# Editing an antibody Fv against phosphinothricin acetyltransferase

A binder at this site faces mixed chemistry: nonpolar side chains, charged groups and glycines that leave the backbone exposed, spread over helices, strands and loops. It has to cover the nonpolar surface while replacing the hydrogen bonds that polar groups would otherwise make with water. The target is phosphinothricin acetyltransferase from Chromatiales, possibly a single domain of it.

Target sequence: MEHTTITFEERLLEPQDFARRIGRVAARYPWLVLEENGKTIGYAYASEWKSRSAFRYTVESSIYLHPQAPRRQDCGKVLYGRLLSLLAREGYHKVIAAVTQPNDASMALHHGFGFVTAGYFHEVGYKFHDWIDVAYLELGLEKPSNGVY

Starting Fv: VH: EVQLQESGPSLVKPSQTLSLTCSVTGDSNPYLAYSWIRKFPGNKLEYMGYILFTGRAYYHPSLKSRISITRDTSKNQHYLQLSSVTTEDTATYYCANHDGDYWGEGTLVTVSA VL: DIVLTQSPATLSVTPGDSVSLSCRASQSVASNLHWYQQKSHESPRLLIKYASTRASGIPSRFSGSGSGTDFTLSINSVETEDFGMYFCQQVFTAHRTFGGGTKLEIK

In silico complex, binder last:
């Protein structure tokens, strides 16, 4: 019988380049790490969407899961659900996600939380000698009725 | 393993409010969205709306003046209310997760004088 | 609203035949299209998600293709349990819409 333990933590990680990125984002916005048996299998975080004060209640969300993560979609739902819950509790109004296309797994994950397409940009990215579409998804948040998250 | 079940009256009079409950059991993620869909006589499906974990809901534009979707996270239930019903609202009503891979068995609601 | 037009409205076949069902969207939905099966007195069953990905537990005789506005559900060697209604659904917008359906019936 195989034993697995999944935990959520907010912390600095090695190596040094990763630690620098976490420090900058974690100083202002939530950063979550998903571990299994002491091994990092994913992370999710929020970041500034636009620098002007008028946009201070809107954040961009990002999620990454290791390709070999066991039950990857289920882990993604747990990790992203925790991030979105924290963002709702912090009083953010809107969450923006950018999803490069094609990416059915990411689209399914975002759709499962109720994200909707706000914009679809054709050929705005360039990667591996191919032009890449980007879907911009949005999720409207409201504070929980009981005020606790 | 996630299971959904609709409940509520099967007969509603015109001009009244149709109220249904969706109960979610099994290993459910409390942060996911849930949907209401109906099937009319003649095999036409209509997506009615969905609700987020925050309680924010999104509605079919043609229903927006009459529909309310709410939830009670402590009971793991979400609710559909459709006001001012007519015979055109006679349908089988389903709840589902927003991904569409888990559906309730549906409940037929007849609107009749 | 994004309108989904399914054709044909009815398709009569013999078990063992291979068939294709069409769904056409009034504007691009990229790959954000699902296919459902619904048999009499049953709930809809998700067959294909995101145009081409089979849902869990769906037999390999079902496949989907297409992107943008033109989508196809294919059933290779129809079995007796496959008869019923088939619906496409776009999930591109918050106001999700279904097609009118195709009835697959025994000849």
């Amino acid at each position: 019988m195989e034993h697995t333990t999944i935990t959520f933590e907010e912390r600095l990680l090695e190596p040094q380049d990763f630690a620098r990125r976490i420090g900058r984002v974690a100083a202002r916005y939530p950063w979550l790490v998903l571990e299994e048996n002491g091994k990092t299998i994913g992370y999710a975080y929020a970041s500034e969407w636009k620098s002007r004060s008028a946009f201070r209640y809107t954040v961009e969300s990002s999620i990454y899961l290791h390709p070999q993560a066991p039950r990857r979609q289920d882990c993604g739902k747990v990790l992203y659900g925790r991030l979105l819950s924290l963002l709702a509790r912090e009083g953010y109004h809107k969450v923006i996600a950018a999803v490069t296309q094609p990416n059915d797994a990411s689209m399914a994950l975002h759709h499962g939380f109720g994200f909707v397409t706000a914009g679809y940009f054709h050929e705005v990215g360039y990667k591996f000698h191919d032009w890449i579409d980007v879907a911009y998804l949005e999720l409207g948040l409201e504070k929980p009725s009981n005020g606790v998250y | 393993e996630v299971q959904l079940q609709e409940s509520g009256p099967s007969l509603v009079k015109p001009s009244q409010t149709l109220s249904l409950t969706c109960s979610v059991t099994g290993d459910s993620n409390p942060y996911l969205a849930y949907s209401w869909i109906r099937k009319f006589p003649g095999n036409k499906l209509e997506y009615m709306g969905y609700i987020l974990f925050t309680g924010r809901a999104y509605y079919h534009p043609s229903l927006k003046s009459r529909i309310s979707i709410t939830r009670d996270t402590s009971k793991n239930q979400h609710y559909l209310q459709l006001s001012s019903v007519t015979t055109e609202d006679t349908a089988t009503y389903y709840c589902a997760n927003h991904d569409g891979d888990y559906w309730g068995e549906g409940t037929l609601v007849t609107v009749s004088a | 609203d994004i309108v989904l037009t399914q054709s044909p409205a009815t398709l009569s076949v013999t078990p063992g035949d291979s068939v294709s069902l069409s769904c056409r969207a009034s504007q691009s939905v990229a790959s954000n299209l699902h296919w459902y099966q619904q048999k009499s007195h049953e709930s809809p069953r998700l067959l294909i998600k995101y145009a081409s990905t089979r849902a869990s537990g769906i037999p390999s005789r079902f496949s989907g293709s297409g992107s943008g506005t033109d989508f196809t559900l294919s059933i290779n060697s129809v079995e007796t349990e496959d008869f019923g209604m088939y619906f496409c659904q776009q999930v591109f917008t918050a106001h999700r819409t279904f097609g009118g359906g195709t009835k697959l019936e025994i000849k």

All structures and binding outcomes here are computed from models of the complex, and none is measured. Numbering is sequential along each chain and follows no antibody scheme. Binder residues are marked VH or VL, and unmarked residues are the target's. Each design is built on and compared with the reference, the best design so far, initially the starting Fv.

## 1. VH Y50->N, VH F53->I

In CDR-H2, VH Y50 lies against G114 and hydrogen-bonds to its backbone, while VH F53 rests on L84 and S85.

The modelled interaction gets much weaker, and no reliable binding arrangement emerges. Asparagine may be too short to replace tyrosine over G114, though either edit could be responsible.

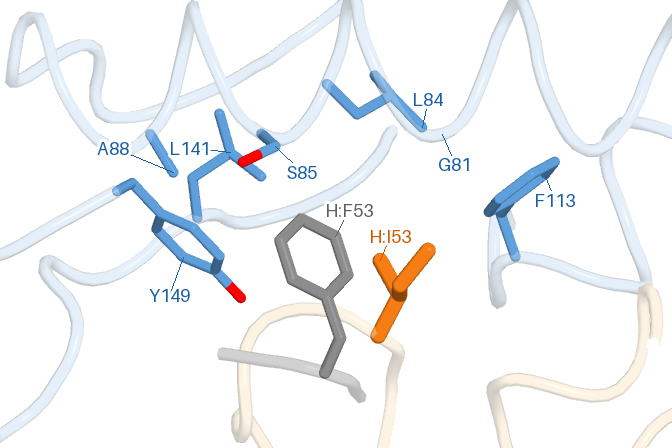
VH F53->I near L84 and S85, with the variant laid onto the earlier pose; close-ups show old side chains in gray, new ones in orange and target residues in blue. Only one of the repeated predictions is pictured each time, with dashes for its possible hydrogen bonds; the text goes by what most predictions agree on, which may be fewer bonds.

## 2. VH Y31->R, VH R56->N, VH D99->Y

VH Y31 covers G81, R82, S85 and F113. VH R56 touches G140 and sits near the like-charged K94. VH D99 forms a salt bridge with K77 and bonds to the G112 backbone.

This design comes out far behind in the prediction, with its placement uncertain. An arginine beside R82 could be repelled, and tyrosine may be too bulky for the aspartate's space.

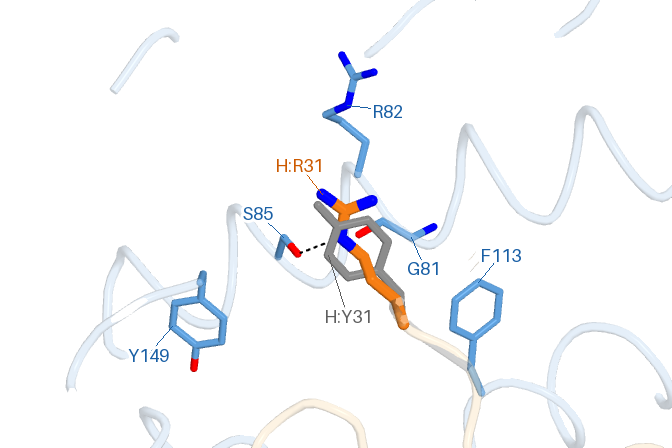
VH Y31->R with G81, R82, S85 and F113.

## 3. VH H98->N, VH D99->N, VL F92->D

In CDR-H3, VH H98 only grazes H111, G112 and G114, and VH D99 pairs with K77 and the G112 backbone. In CDR-L3, VL F92 contacts T117 and Y120, hydrogen-bonding to T117 through backbone.

The set is predicted to boost binding and becomes the reference. VH N98 bonds to the H111 backbone and meets G112, while VH N99 bonds to the A108 backbone. VL D92 keeps a backbone link to T117 and adds a side-chain hydrogen bond. Short polar groups seem to suit these partners well enough to offset losing the salt bridge, the VL F92 contact with Y120 and the VL A94 contact with V116.

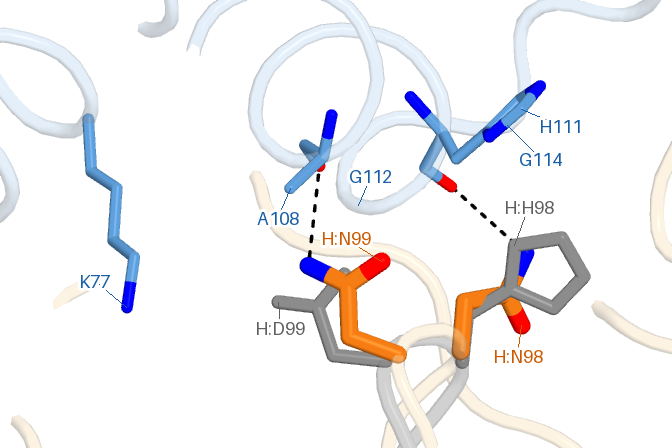
VH H98->N and VH D99->N with K77, A108, H111, G112 and G114.

## 4. VH A33->V, VH L52->F, VH F53->W

VH A33 touches F113 and makes a backbone-to-backbone hydrogen bond with G112. VH L52 meets L139, and VH F53 spans L84, S85 and A88.

Predicted binding drops sharply, and the model cannot place the Fv dependably. Each edit adds bulk, so crowding is a plausible cause.

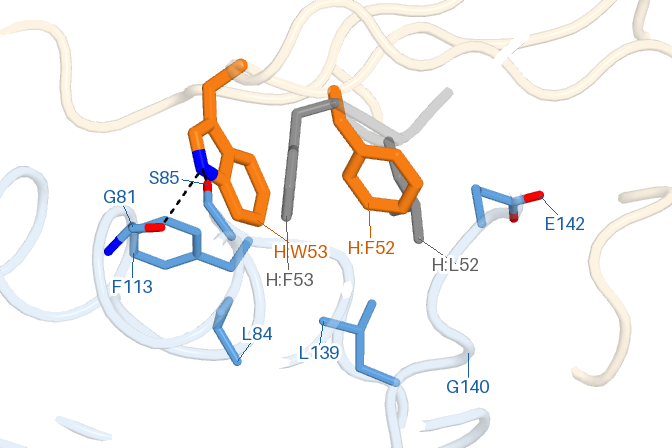
VH L52->F and VH F53->W with L84, S85, F113 and L139.

## 5. VH Y31->F, VH T54->N, VH Y58->F

VH Y31 lies across G81, R82, S85 and F113. VH T54 brushes A88, L141, E142 and P144, and VH Y58 bonds to the G140 backbone.

The design comes out behind in the prediction. VH N54 bonds to the L141 backbone, but VH F31 loses R82 and VH F58 has no lasting contact. The missing tyrosine hydroxyls may cost more than the new amide returns.

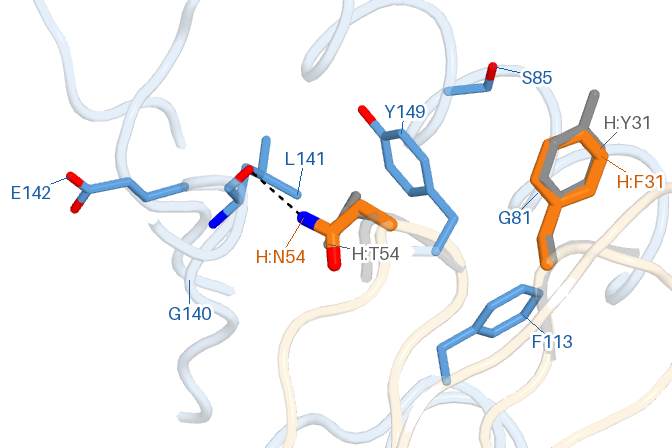
VH Y31->F and VH T54->N with G81, S85, F113 and L141.

## 6. VH R56->Y, VL A30->W

VH R56 lies along G140 and E142, near K94, and VL A30 touches Y120.

These edits are predicted to diminish binding. VH Y56 reaches E142, K143 and P144, and VL W30 adds H122, but VH Y50 loses its hold on G114. The larger rings may gain peripheral contact by shifting the Fv off a more useful one.

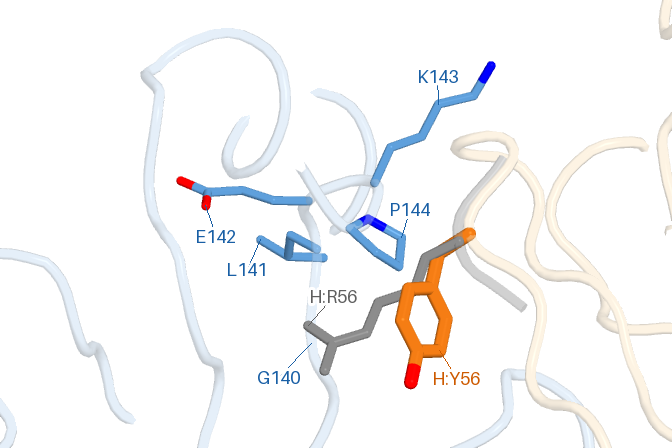
VH R56->Y with the stretch from G140 to P144.

## 7. VH A33->L, VH Y50->T, VL A30->Q

VH A33 and VH Y50 bond to the backbone at G112 and G114, on either side of F113. VL A30 sits against Y120.

The prediction puts this design far behind and yields no trustworthy pose. Leucine may crowd the approach to G112, while threonine probably cannot reach G114.

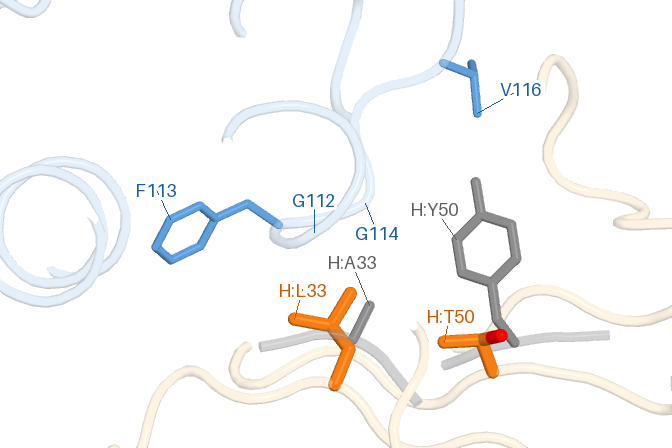
VH A33->L and VH Y50->T with G112, F113, G114 and V116.

## 8. VH A33->I, VL V91->Y

Both original residues make hydrogen bonds involving backbone, VH A33 with G112 and VL V91 with H111.

The modelled interaction weakens greatly. VH I33 touches F113 and VL Y91 touches H111 and V116, but those hydrogen bonds are gone. VH N29 also loses its bond to the K77 backbone, and VH L32 leaves K77 and F113. The added bulk likely holds the backbones apart.

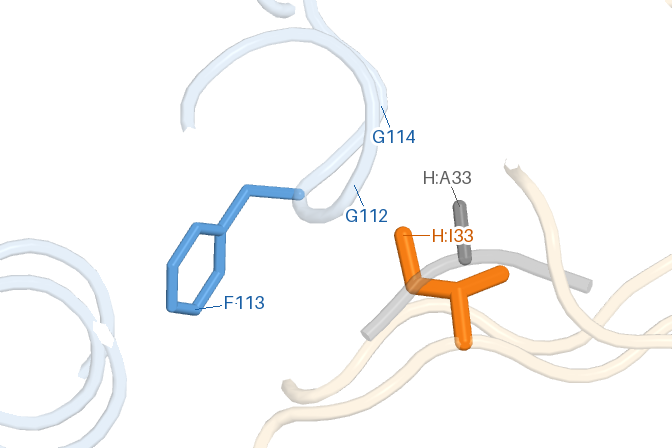
VH A33->I with G112, F113 and G114.

## 9. VH L32->V, VH Y50->L

VH L32 nestles against K77 and F113, and VH Y50 covers G114 and bonds to its backbone.

A large loss of binding is predicted. VH V32 merely skims G112 and F113, and VH L50 hardly reaches G114. Both appear too short, and leucine has no hydroxyl to offer the backbone.

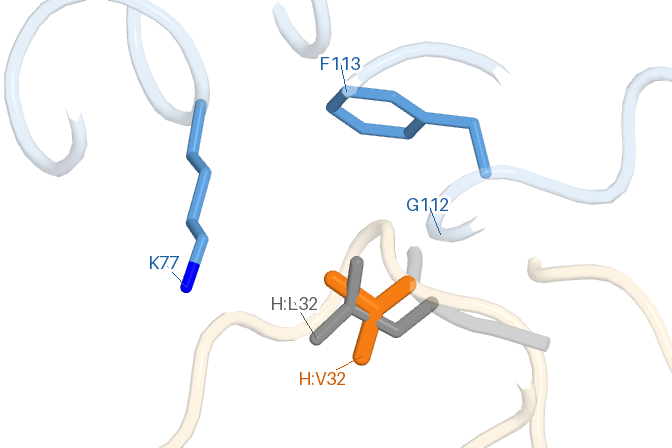
VH L32->V with K77, G112 and F113.

## 10. VH Y31->W, VL Y50->W, VL T53->L

VH Y31 contacts G81, R82, S85 and F113. In CDR-L2, VL Y50 lies along D104, M107, A108 and H111, bonding to H111 and the M107 and A108 backbone. VL T53 bonds to D104.

This combination is predicted to diminish binding severely. VL W50 and VL L53 still touch the same residues but make none of those hydrogen bonds, and VH W31 loses S85. Covering this helix without satisfying its polar groups is probably costly.

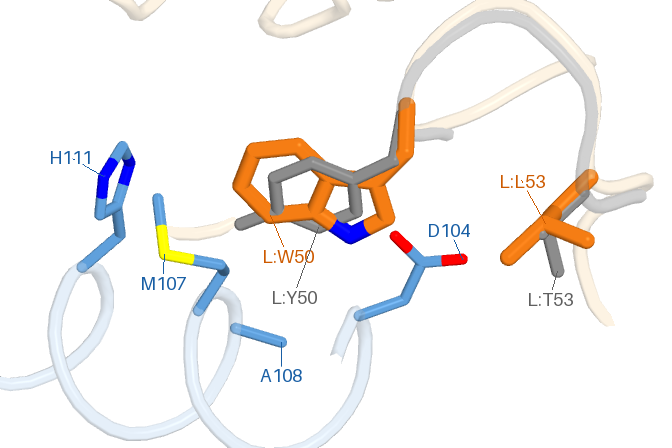
VL Y50->W and VL T53->L with D104, M107, A108 and H111.

## 11. VH L32->F, VH L52->V, VL A94->L

VH L32 meets K77 and F113, VH L52 meets L139, and VL A94 is just within reach of V116.

In the prediction, the design falls well behind. VH F32 and VH V52 keep the same partners and VL L94 settles against V116, while VH N98 loses G112. The contacts do not explain so large a drop.

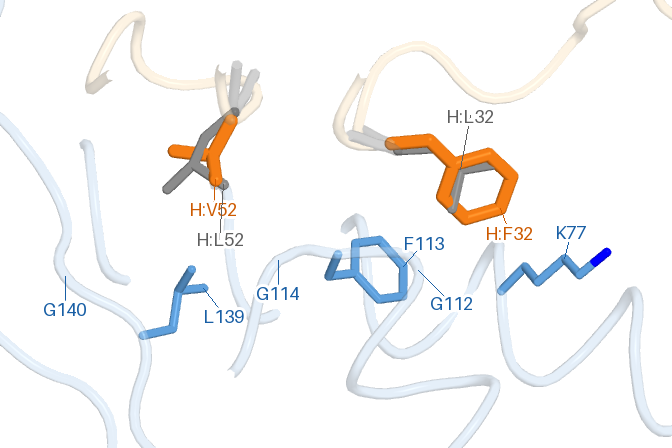
VH L32->F and VH L52->V with K77, F113 and L139.

## 12. VH L32->S, VH A33->L, VL T93->A

VH L32 and VH A33 both touch F113, with the former also on K77 and the latter bonded to G112. VL T93 grazes V116.

The modelled interaction gets weaker, and the Fv adopts a different pose. VH S32 only brushes A108, VH L33 touches G112 without the hydrogen bond, and VL A93 has no steady partner. The altered CDR-H1 apparently no longer fits around F113.

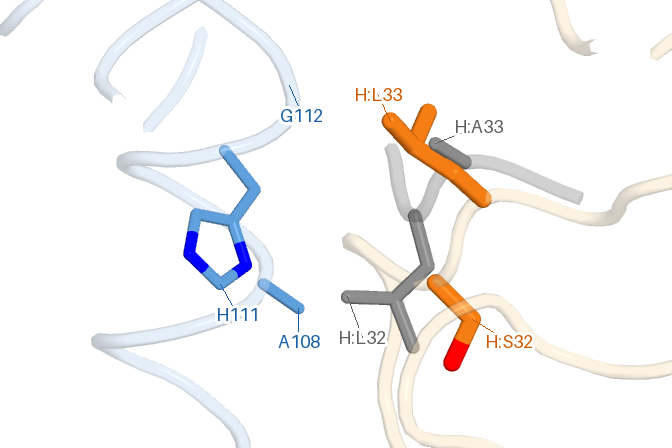
VH L32->S and VH A33->L with A108, H111 and G112, the old binder laid onto the new pose.

## 13. VH F53->M, VL V91->A, VL T93->P

VH F53 rests on L84, S85 and A88. VL V91 hydrogen-bonds with H111, and VL T93 lightly touches V116.

Modelled binding is far weaker, with no convincing docked arrangement. Proline restricts the backbone and could distort CDR-L3 beside the bonds to H111 and T117, but its effect is not isolated.

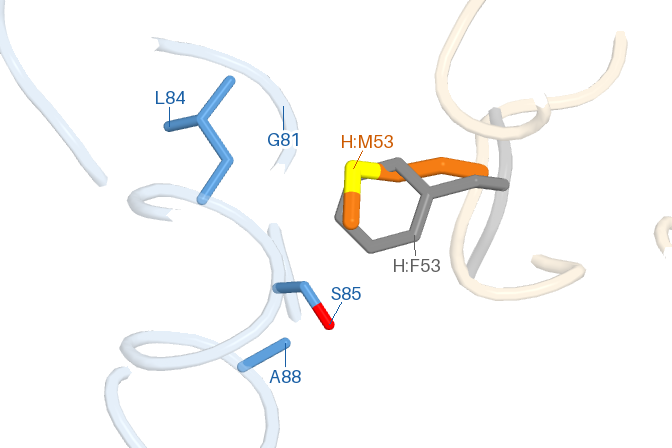
VH F53->M with G81, L84, S85 and A88.

## 14. VH R56->N, VL N32->G, VL Y50->H

VH R56 contacts G140 and E142, and VL N32 skims M107, H111 and T117. VL Y50 bonds to H111 and the M107 and A108 backbone.

The prediction places this design behind the reference. VH N56 bonds to the G140 and E142 backbone, but VL G32 makes no stable contact and VH L32 loses K77. VL H50 keeps only the bond to H111, suggesting that histidine cannot match tyrosine's reach to the helix backbone.

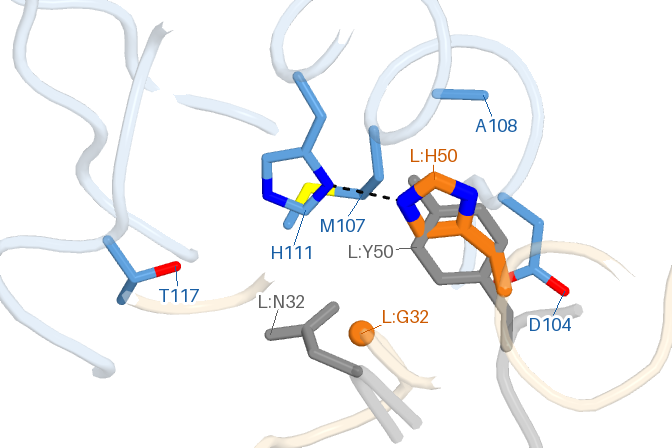
VL N32->G and VL Y50->H with D104, M107, A108, H111 and T117.

## 15. VH L52->I, VH F53->L

VH L52 sits against L139, and VH F53 against L84, S85 and A88.

The modelled interaction gets stronger, and this design becomes the reference. VH I52 keeps L139, and VH L53 keeps L84 and S85. VH N29 and VH N98 lose their bonds to the K77 and H111 backbone, so contacts alone do not explain the gain. The new pair may simply fit with less strain.

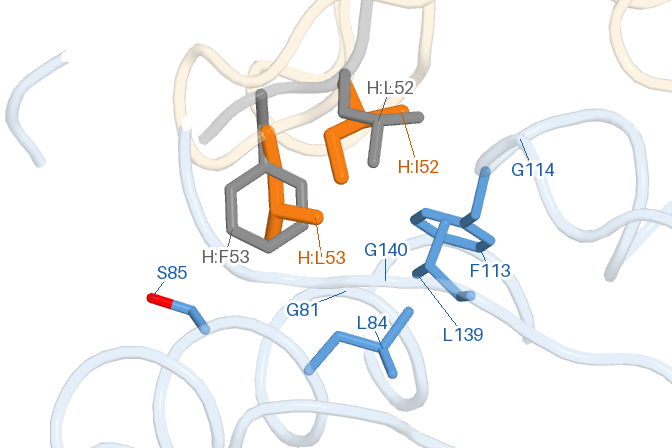
VH L52->I and VH F53->L with L84, S85, F113 and L139.

## What this target wants from a binder

Design 15 is the best overall, coming out far ahead of the start in the prediction with a confidently modelled interface. It carries VH L52->I, VH F53->L, VH H98->N, VH D99->N and VL F92->D.

Final Fv: VH: EVQLQESGPSLVKPSQTLSLTCSVTGDSNPYLAYSWIRKFPGNKLEYMGYIILTGRAYYHPSLKSRISITRDTSKNQHYLQLSSVTTEDTATYYCANNNGDYWGEGTLVTVSA VL: DIVLTQSPATLSVTPGDSVSLSCRASQSVASNLHWYQQKSHESPRLLIKYASTRASGIPSRFSGSGSGTDFTLSINSVETEDFGMYFCQQVDTAHRTFGGGTKLEIK

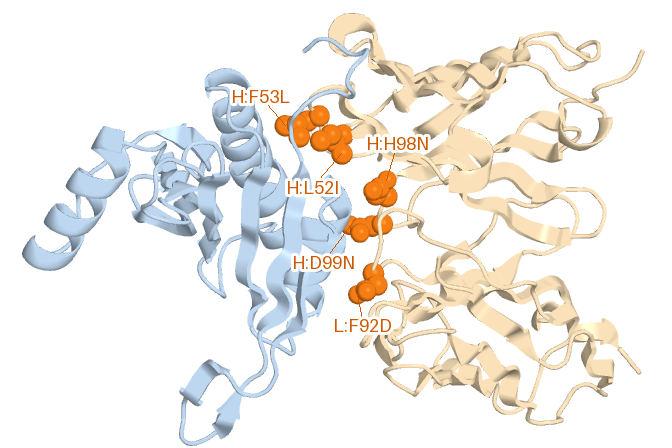
The final complex, with the target in pale blue, the binder in pale orange and side chains that differ from the start as orange spheres.

Because edits always come in groups, each positional preference is an inference. The predictions favor close hydrogen bonding to the target's backbone. Tyrosines supply it at VH 50 for G114, VH 58 for G140 and VL 50 for M107 and A108, while a small alanine at VH 33 lets the backbone approach G112. Short polar side chains suit VH 98 and VH 99 near G112 and A108, VL 92 at T117, and VL 53 at D104.

Around these bonds, the predictions favor VH Y31 and VH L32 on F113, VL V91 at H111, and the aliphatic pair VH I52 and VH L53 on L139 and L84. They argue against enlarging VH A33, replacing the interface tyrosines, or adding bulk that gains surface contact at the expense of backbone hydrogen bonds.